# A nanobody at an arginine-bearing site of an AraC/XylS-type protein

An arginine extended from one of the target's helices, offering a binder both a charged tip for hydrogen bonding and a hydrocarbon stem for packing. Around it lay leucines, methionines, a glutamate and a short loop. The target was an HTH araC/xylS-type domain-containing protein from Oxalobacteraceae, possibly represented here by a single domain, and the binder was a 112-residue nanobody. All structures and outcomes were computed predictions, with no experimental check.

Target sequence: MYHQRQGGQRQFSSQLLAVSGEGDLVARLVQWLRPRVHEVIDVDRMADAVAVSSRSLDRRLRLDVGLSLAQLLVRLRMETACSLLETGSHSIKQVACNAGFGTKYNLRRSFAKHMGVLPTEYRERFD

Starting nanobody: EVQLVESGGGLVQAGGSLRLSCVASGITGPLYTMAWYRQPPGNERDWVATIIGFFTKYADSVKGRFTVSRDNAKNTLYLQMNSLEPEDTATYYCWDLYRGIWGQGTLVTVSS

Residues are numbered sequentially along each chain, without an antibody numbering scheme. In the starting model, the nanobody's CDR2 lay against that arginine, the target's R75, and its CDR3 met the helix bearing V26, V30 and R34. Framework residues covered the target's D64, V65 and G66. Each candidate was made from the best design so far, called the parent, and compared with it.

## I52T

The mutation I52T was made in CDR2, and the predicted outcome was a steep decline in binding. The parent's I52 had rested against the target's R75, whereas the candidate had no reliable pose. Threonine keeps the branched shape of isoleucine but is shorter and polar, so it may have covered the arginine's stem poorly. I52 was retained.

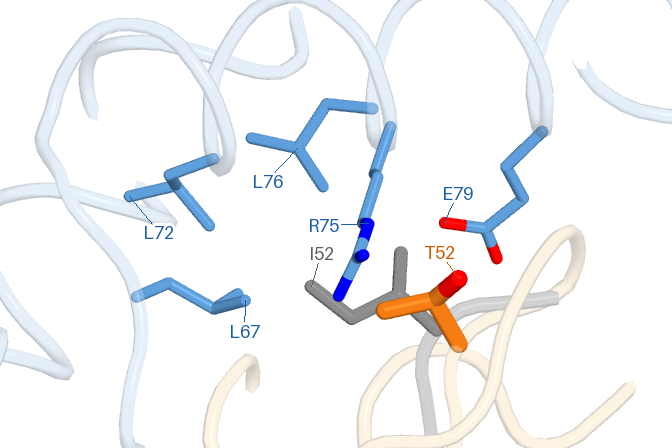
I52T overlaid on the parent's pose near the target's L72, R75 and L76, with the old side chain gray, the new one orange and target residues blue. The close-ups each come from a single predicted structure, whose polar contacts are dashed; only those that persist from model to model count as bonds in the text.

## K57N

The K57N candidate, altered in CDR2, was predicted to bind far more avidly than the parent. Lysine had hydrogen-bonded to the backbone of the target's G66 and lain against L67. Asparagine kept these contacts and added hydrogen bonds to the V65 backbone and to R75. Its short, neutral amide can both donate and accept, which probably suited a place between a loop backbone and a positive side chain. Elsewhere, the binder's R45 lost a salt bridge to the target's D64 but also escaped the like charge of R60. This candidate became the parent.

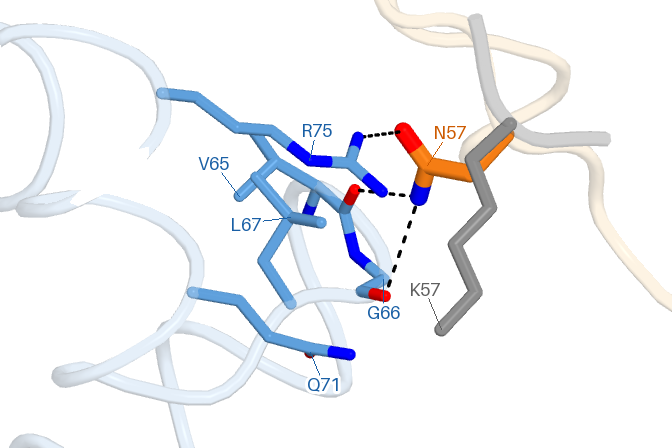
K57N beside the target's V65, G66, L67 and R75.

## I52M and L97I

Following I52M in CDR2 and L97I in CDR3, predicted binding was reduced. M52 kept the isoleucine's contacts with the target's R75 and L76 and also reached L72, while I97 stayed on V26 but exchanged V30 for V65. The binder's G53 gained a backbone hydrogen bond to the target's E79. However, its Y32 left E79, and its N57 lost the bond to the V65 backbone. Reshaping these hydrophobic side chains may have disturbed their neighbours, though neither mutation could be blamed individually. Both were dropped.

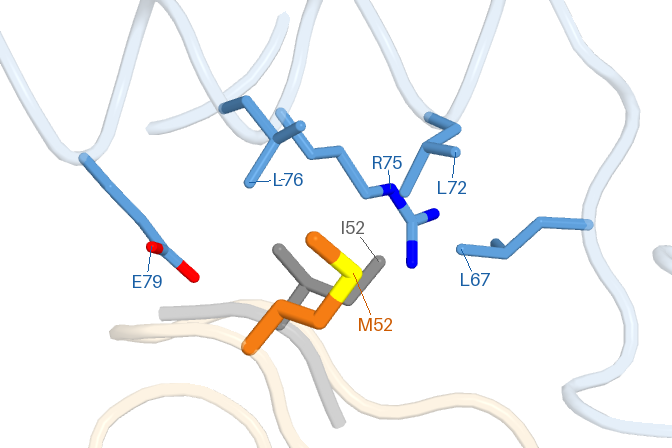
I52M among the target's L72, R75 and L76.

## Y98R

According to the structural model, Y98R in CDR3 sharply decreased binding. Tyrosine had lain across the target's V30, Q31 and R34, with its backbone hydrogen-bonded to Q31. With arginine, no dependable arrangement emerged. Replacing a broad ring with a flexible cation beside the positive R34 plausibly cost packing and added repulsion. The parent stood.

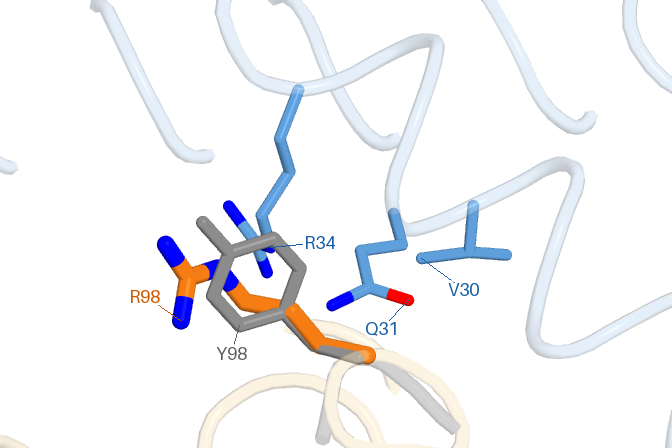
Y98R near the target's V30, Q31 and R34.

## L97S

With L97S installed in CDR3, the nanobody was expected to be a far inferior binder. Leucine had nestled against the target's V26 and V30, but the serine candidate could not be placed with confidence. A small hydroxyl-bearing side chain would offer those valines little nonpolar surface, a likely reason for the loss. L97 stayed.

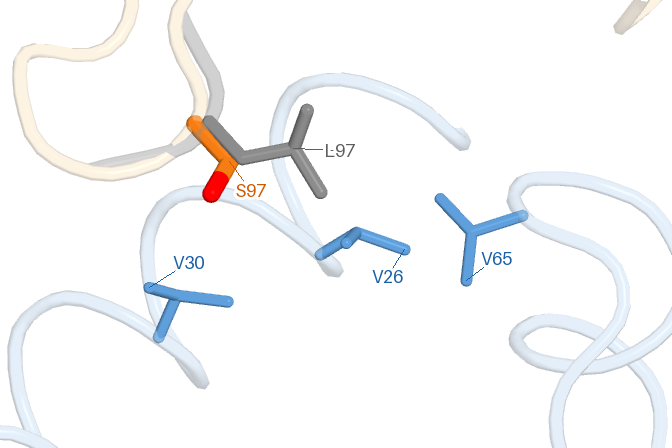
L97S overlaid on the parent's pose, with the target's V26, V30 and V65.

## N57M and R99N

N57M in CDR2 was combined with R99N in CDR3, and the computed outcome was a large decline in binding. The parent's N57 had linked the target's V65 and G66 backbone to R75, while its R99 only grazed Q31. The candidate yielded no trustworthy pose. Methionine cannot reproduce an amide's hydrogen bonds, making it the more obvious suspect, but the mutations were not tested apart. Neither was kept.

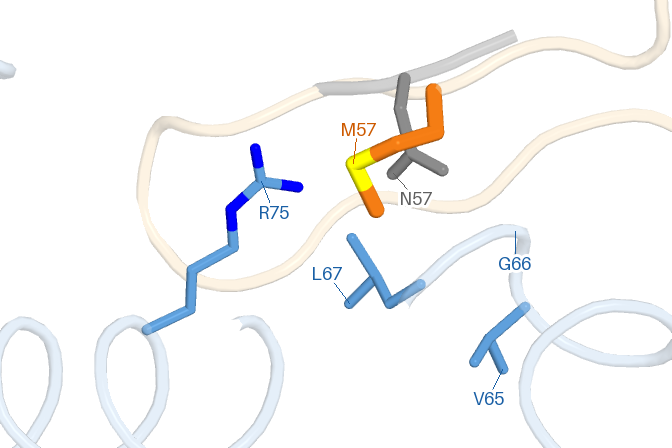
N57M near the target's V65, G66, L67 and R75.

## Y98V

The CDR3 candidate Y98V was predicted to bind less avidly than the parent. Valine preserved the backbone hydrogen bond to the target's Q31 and still touched R34, but gave up the tyrosine's packing on V30 and Q31. The binder's T33 also lost its hydrogen bond to R34. As with arginine at this position, the result suggested that the ring's broad face mattered. Y98 was retained.

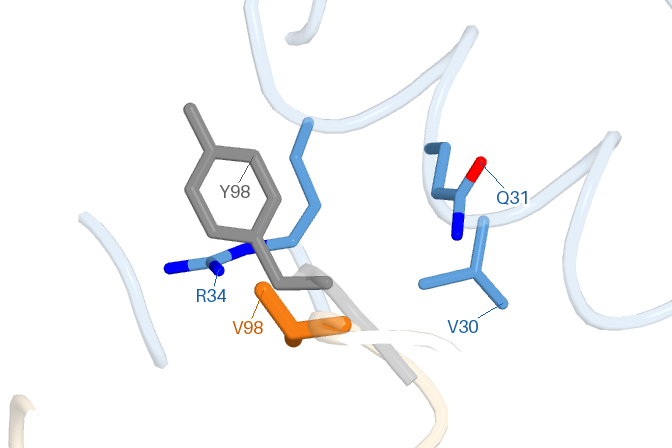
Y98V against the target's V30, Q31 and R34.

## F55T

Following F55T in CDR2, modelled binding was greatly reduced. Phenylalanine had spanned the target's R75, M78 and H114, whereas threonine reached only R75. The shorter side chain apparently left too much of this patch uncovered, and the parent was unchanged.

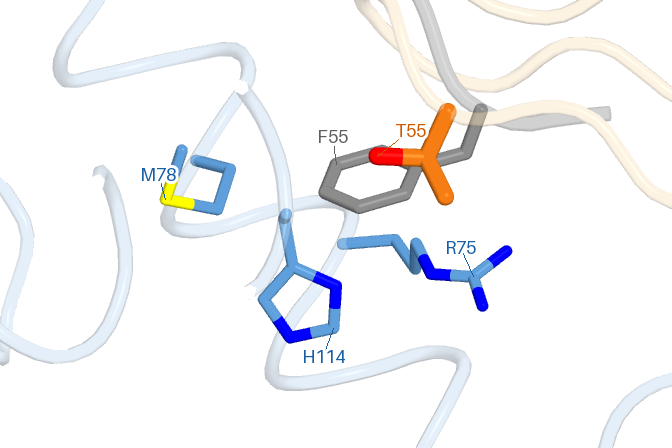
F55T beside the target's R75, M78 and H114.

## G53E and T56D

In the model, the CDR2 mutations G53E and T56D together strongly decreased binding. The binder's G53 had only brushed the target's E79, and its T56 had been similarly marginal at R75. The doubly acidic candidate found no convincing pose. Although aspartate might have paired with R75, glutamate would have brought negative charge close to E79, and losing glycine could have strained the loop. These possibilities remained unresolved, and both mutations were discarded.

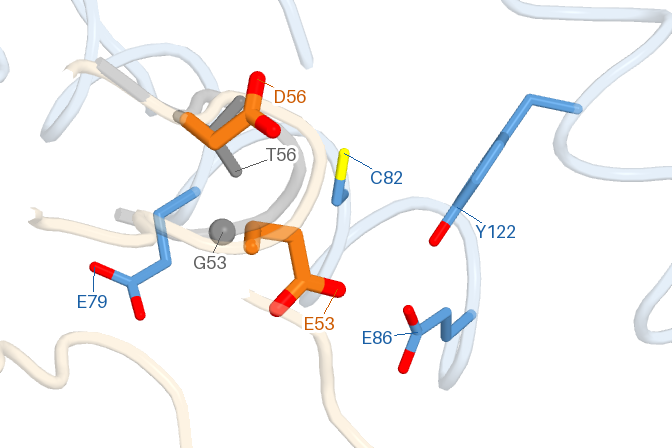
The G53E and T56D candidate, with the target's E79, C82, E86 and Y122.

## F55N and T56Y

With F55N and T56Y installed in CDR2, the nanobody was predicted to be a much poorer binder. The parent's F55 had covered the target's R75, M78 and H114, with T56 at the fringe of R75. No reliable complex was obtained for the candidate. A small polar residue at position 55 echoed the threonine result, although the bulky new tyrosine could also have interfered. The parent was retained.

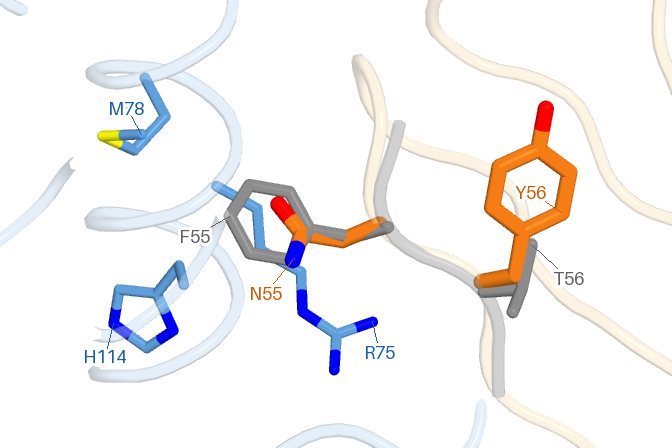
F55N and T56Y overlaid on the parent's pose, near the target's R75, M78 and H114.

## Y32D and F55L

Y32D in CDR1 was paired with F55L in CDR2, and the predicted outcome was an improvement in binding. The pose shifted. Like the tyrosine before it, D32 lay against the target's E79, now an unfavorable meeting of like charges, but it also formed a salt bridge with R34. L55 preserved the packing on the target's R75, M78 and H114 and gained a backbone hydrogen bond to R75. An aromatic ring thus seemed unnecessary at position 55, given enough hydrophobic reach. The credit could not be divided between the mutations, and both passed into the new parent.

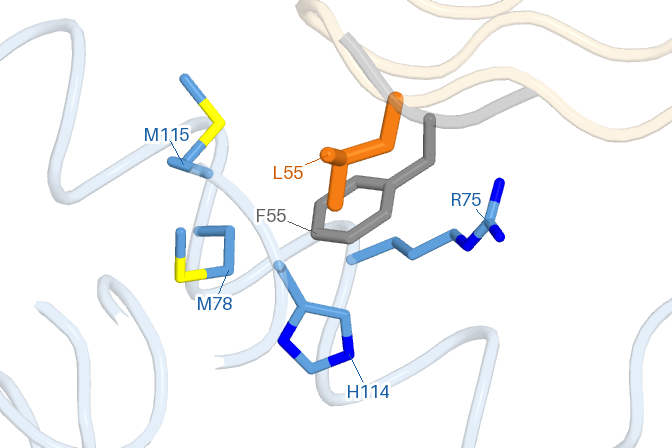
F55L among the target's R75, M78, H114 and M115.

## I52M

Carrying I52M as its only change, the next candidate was expected to bind far less avidly than the parent. Isoleucine in CDR2 had leaned on the target's R75, and methionine left the pose uncertain. Methionine had been accommodated alongside L97I in an earlier parent, though with a predicted loss there too. Taken with the threonine result, this suggested that the position favored isoleucine's compact shape as well as its hydrophobicity. I52 stayed.

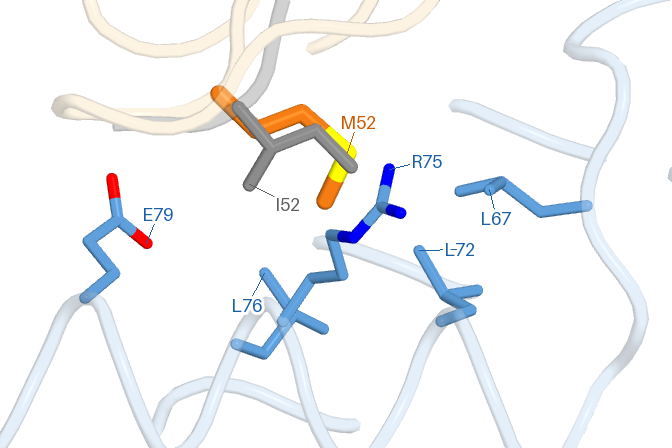
I52M near the target's L72, R75, L76 and E79.

## T50I

Following T50I in CDR2, computed binding was reduced. Threonine had both touched the target's V65 and hydrogen-bonded to its backbone, but isoleucine, lacking a hydroxyl, kept only the packing. The pose moved, bringing the binder's W95 onto the target's A27, while L55 lost its backbone bond to R75 and L97 parted from V65. The hydroxyl probably helped hold the binder in register with the target's loop, and T50 was kept.

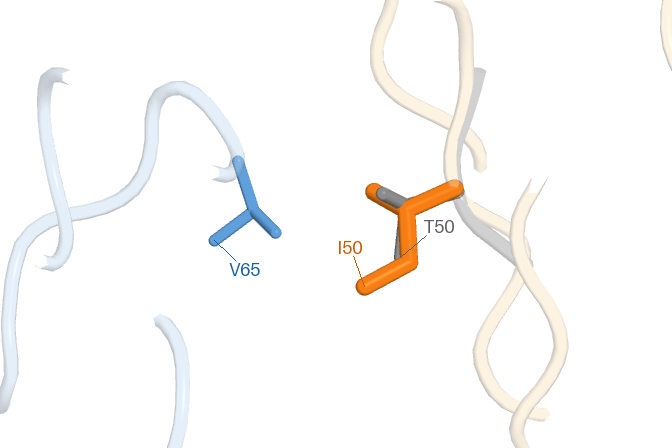
T50I beside the target's V65.

## L55E

According to the model, L55E in CDR2 decreased binding. Glutamate kept the leucine's backbone bond to the target's R75 and its packing on R75 and H114. It added a salt bridge to R75 and a hydrogen bond to H114, but lost M78. In the shifted pose, the binder's Y93 and W95 met the target's L16 and V26, respectively. The new polar bonds apparently did not repay the loss of hydrophobic cover and the cost of stripping water from a carboxylate. Threonine had also failed to reach M78. L55 was retained.

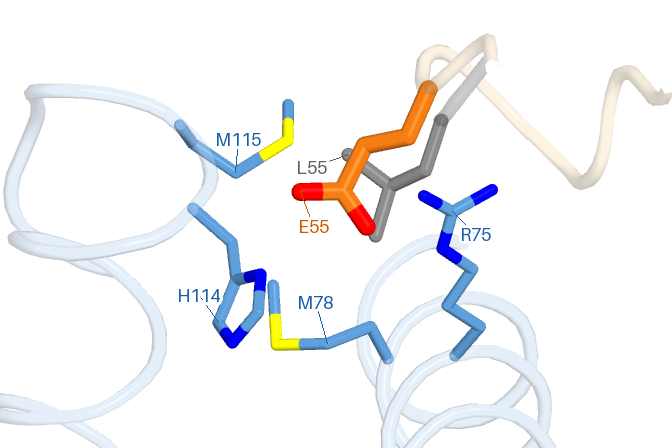
L55E with the target's R75, M78, H114 and M115.

## G53Y

With G53Y installed in CDR2, the nanobody was predicted to be an inferior binder. Where glycine had scarcely met the target's E79, tyrosine lay against E79 and C82 and hydrogen-bonded to E86. The binder's W95 also gained contact with the target's V26. These additions did not explain the decline. The loop may have needed glycine's backbone freedom, which would also fit the earlier candidate containing G53E. The mutation was dropped.

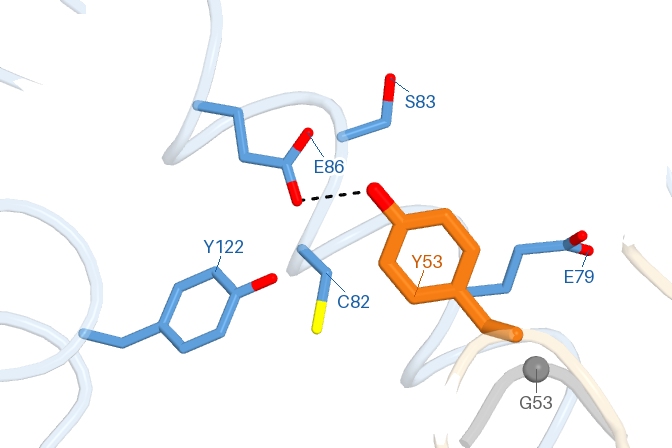
G53Y near the target's E79, C82 and E86.

## L97A and Y98W

L97A and Y98W were made together in CDR3, and the predicted outcome was a severe decline in binding. In this parent, L97 had touched the target's V65, and Y98 had covered V30, Q31 and R34. The candidate had no credible pose. Alanine removed hydrophobic bulk, as serine had, while tryptophan may have been too large for its place on the helix. Either could have been responsible, and neither was carried forward.

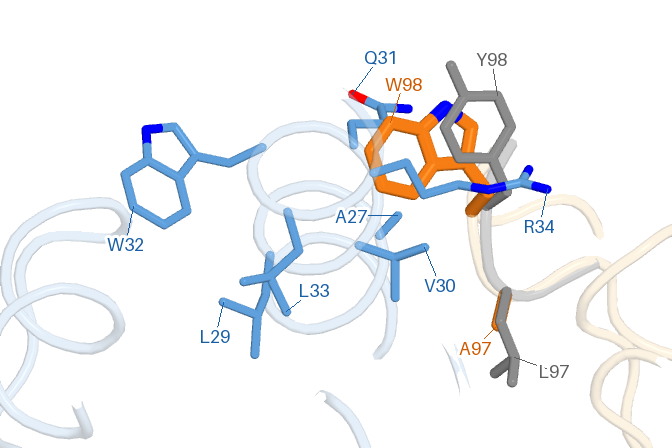
Y98W and L97A overlaid on the parent's pose, by the target's A27, V30, Q31 and R34.

## F54P

The CDR2 candidate F54P was predicted to bind more avidly than the parent. Proline kept the phenylalanine's contacts with the target's C82 and M115 but did not reach Y122. The binder's I52 gained packing on the target's E79, while T50 lost its packing on V65 and L55 its backbone bond to R75. The contacts alone did not account for the gain. Proline restricts the backbone and may have steadied the loop in a suitable shape. This candidate became the parent.

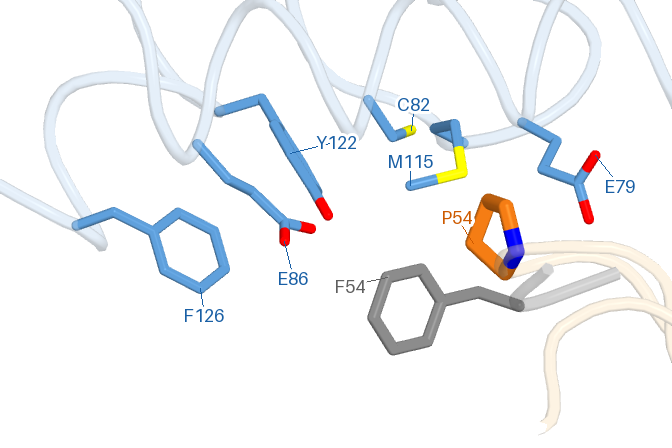
F54P near the target's C82, M115 and Y122.

## P54G and Y98F

Following P54G in CDR2 and Y98F in CDR3, predicted binding was greatly reduced. Glycine made no lasting contact where proline had met the target's C82 and M115. Phenylalanine reproduced the tyrosine's contacts with V30, Q31 and R34. As the pose shifted, the binder's L55 and N57 regained hydrogen bonds to the target's R75, but I52 left L76 and E79. Lost packing and greater flexibility at position 54 offered the likelier explanation, although a role for the tyrosine hydroxyl was not excluded. Both mutations were discarded.

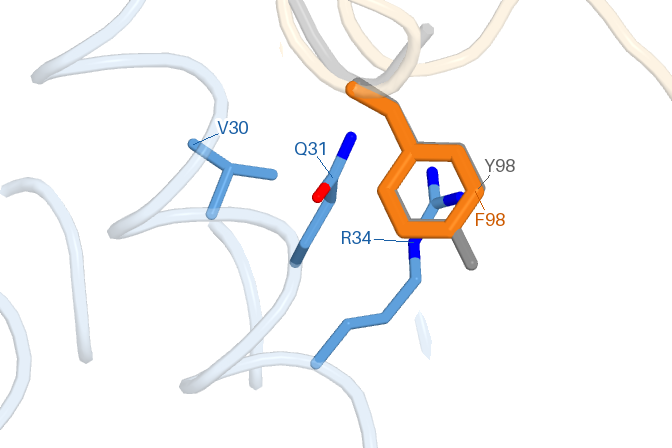
Y98F against the target's V30, Q31 and R34.

## The resulting nanobody

The best design overall carried Y32D, F54P, F55L and K57N. It was predicted to bind far better than the starting nanobody, with a confidently modelled interface.

Final nanobody: EVQLVESGGGLVQAGGSLRLSCVASGITGPLDTMAWYRQPPGNERDWVATIIGPLTNYADSVKGRFTVSRDNAKNTLYLQMNSLEPEDTATYYCWDLYRGIWGQGTLVTVSS

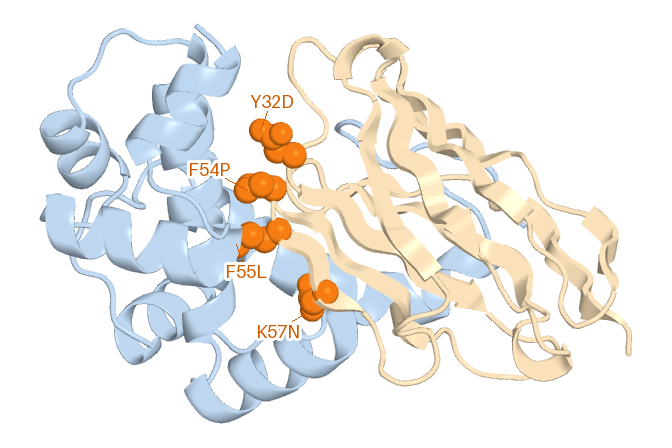
The whole final complex, with the target pale blue, the binder pale orange and side chains that differ from the start shown as orange spheres.

## What the target favored

Around the target's R75, the predictions favored hydrophobic side chains of particular shapes in CDR2. These were isoleucine at binder position 52, against R75, L76 and E79; proline at 54, against C82 and M115; and leucine at 55, reaching M78 and H114. Glycine was preferred at 53. The target's V65 and G66 backbone called for small hydrogen-bonding partners, supplied by the binder's T50 and N57.

In CDR3, the predictions favored leucine at 97, against the target's valines, and tyrosine at 98, across V30, Q31 and R34. The binder's T33 bonded to R34, its Y37 and W47 met D64, and its R45, Y93 and W102 met L16, but none of these was varied. The value of the binder's D32 remained uncertain, since it arrived with L55 and in the final model lay beside the target's E79 without its salt bridge to R34.

The predictions argued against small or polar replacements at binder positions 52, 55 and 97, methionine at 52, a positive charge at 98, and nonpolar substitutes at 50 and 57. Added contacts were an unreliable guide: both a salt bridge from position 55 and a ring at position 53 came with weaker predicted binding.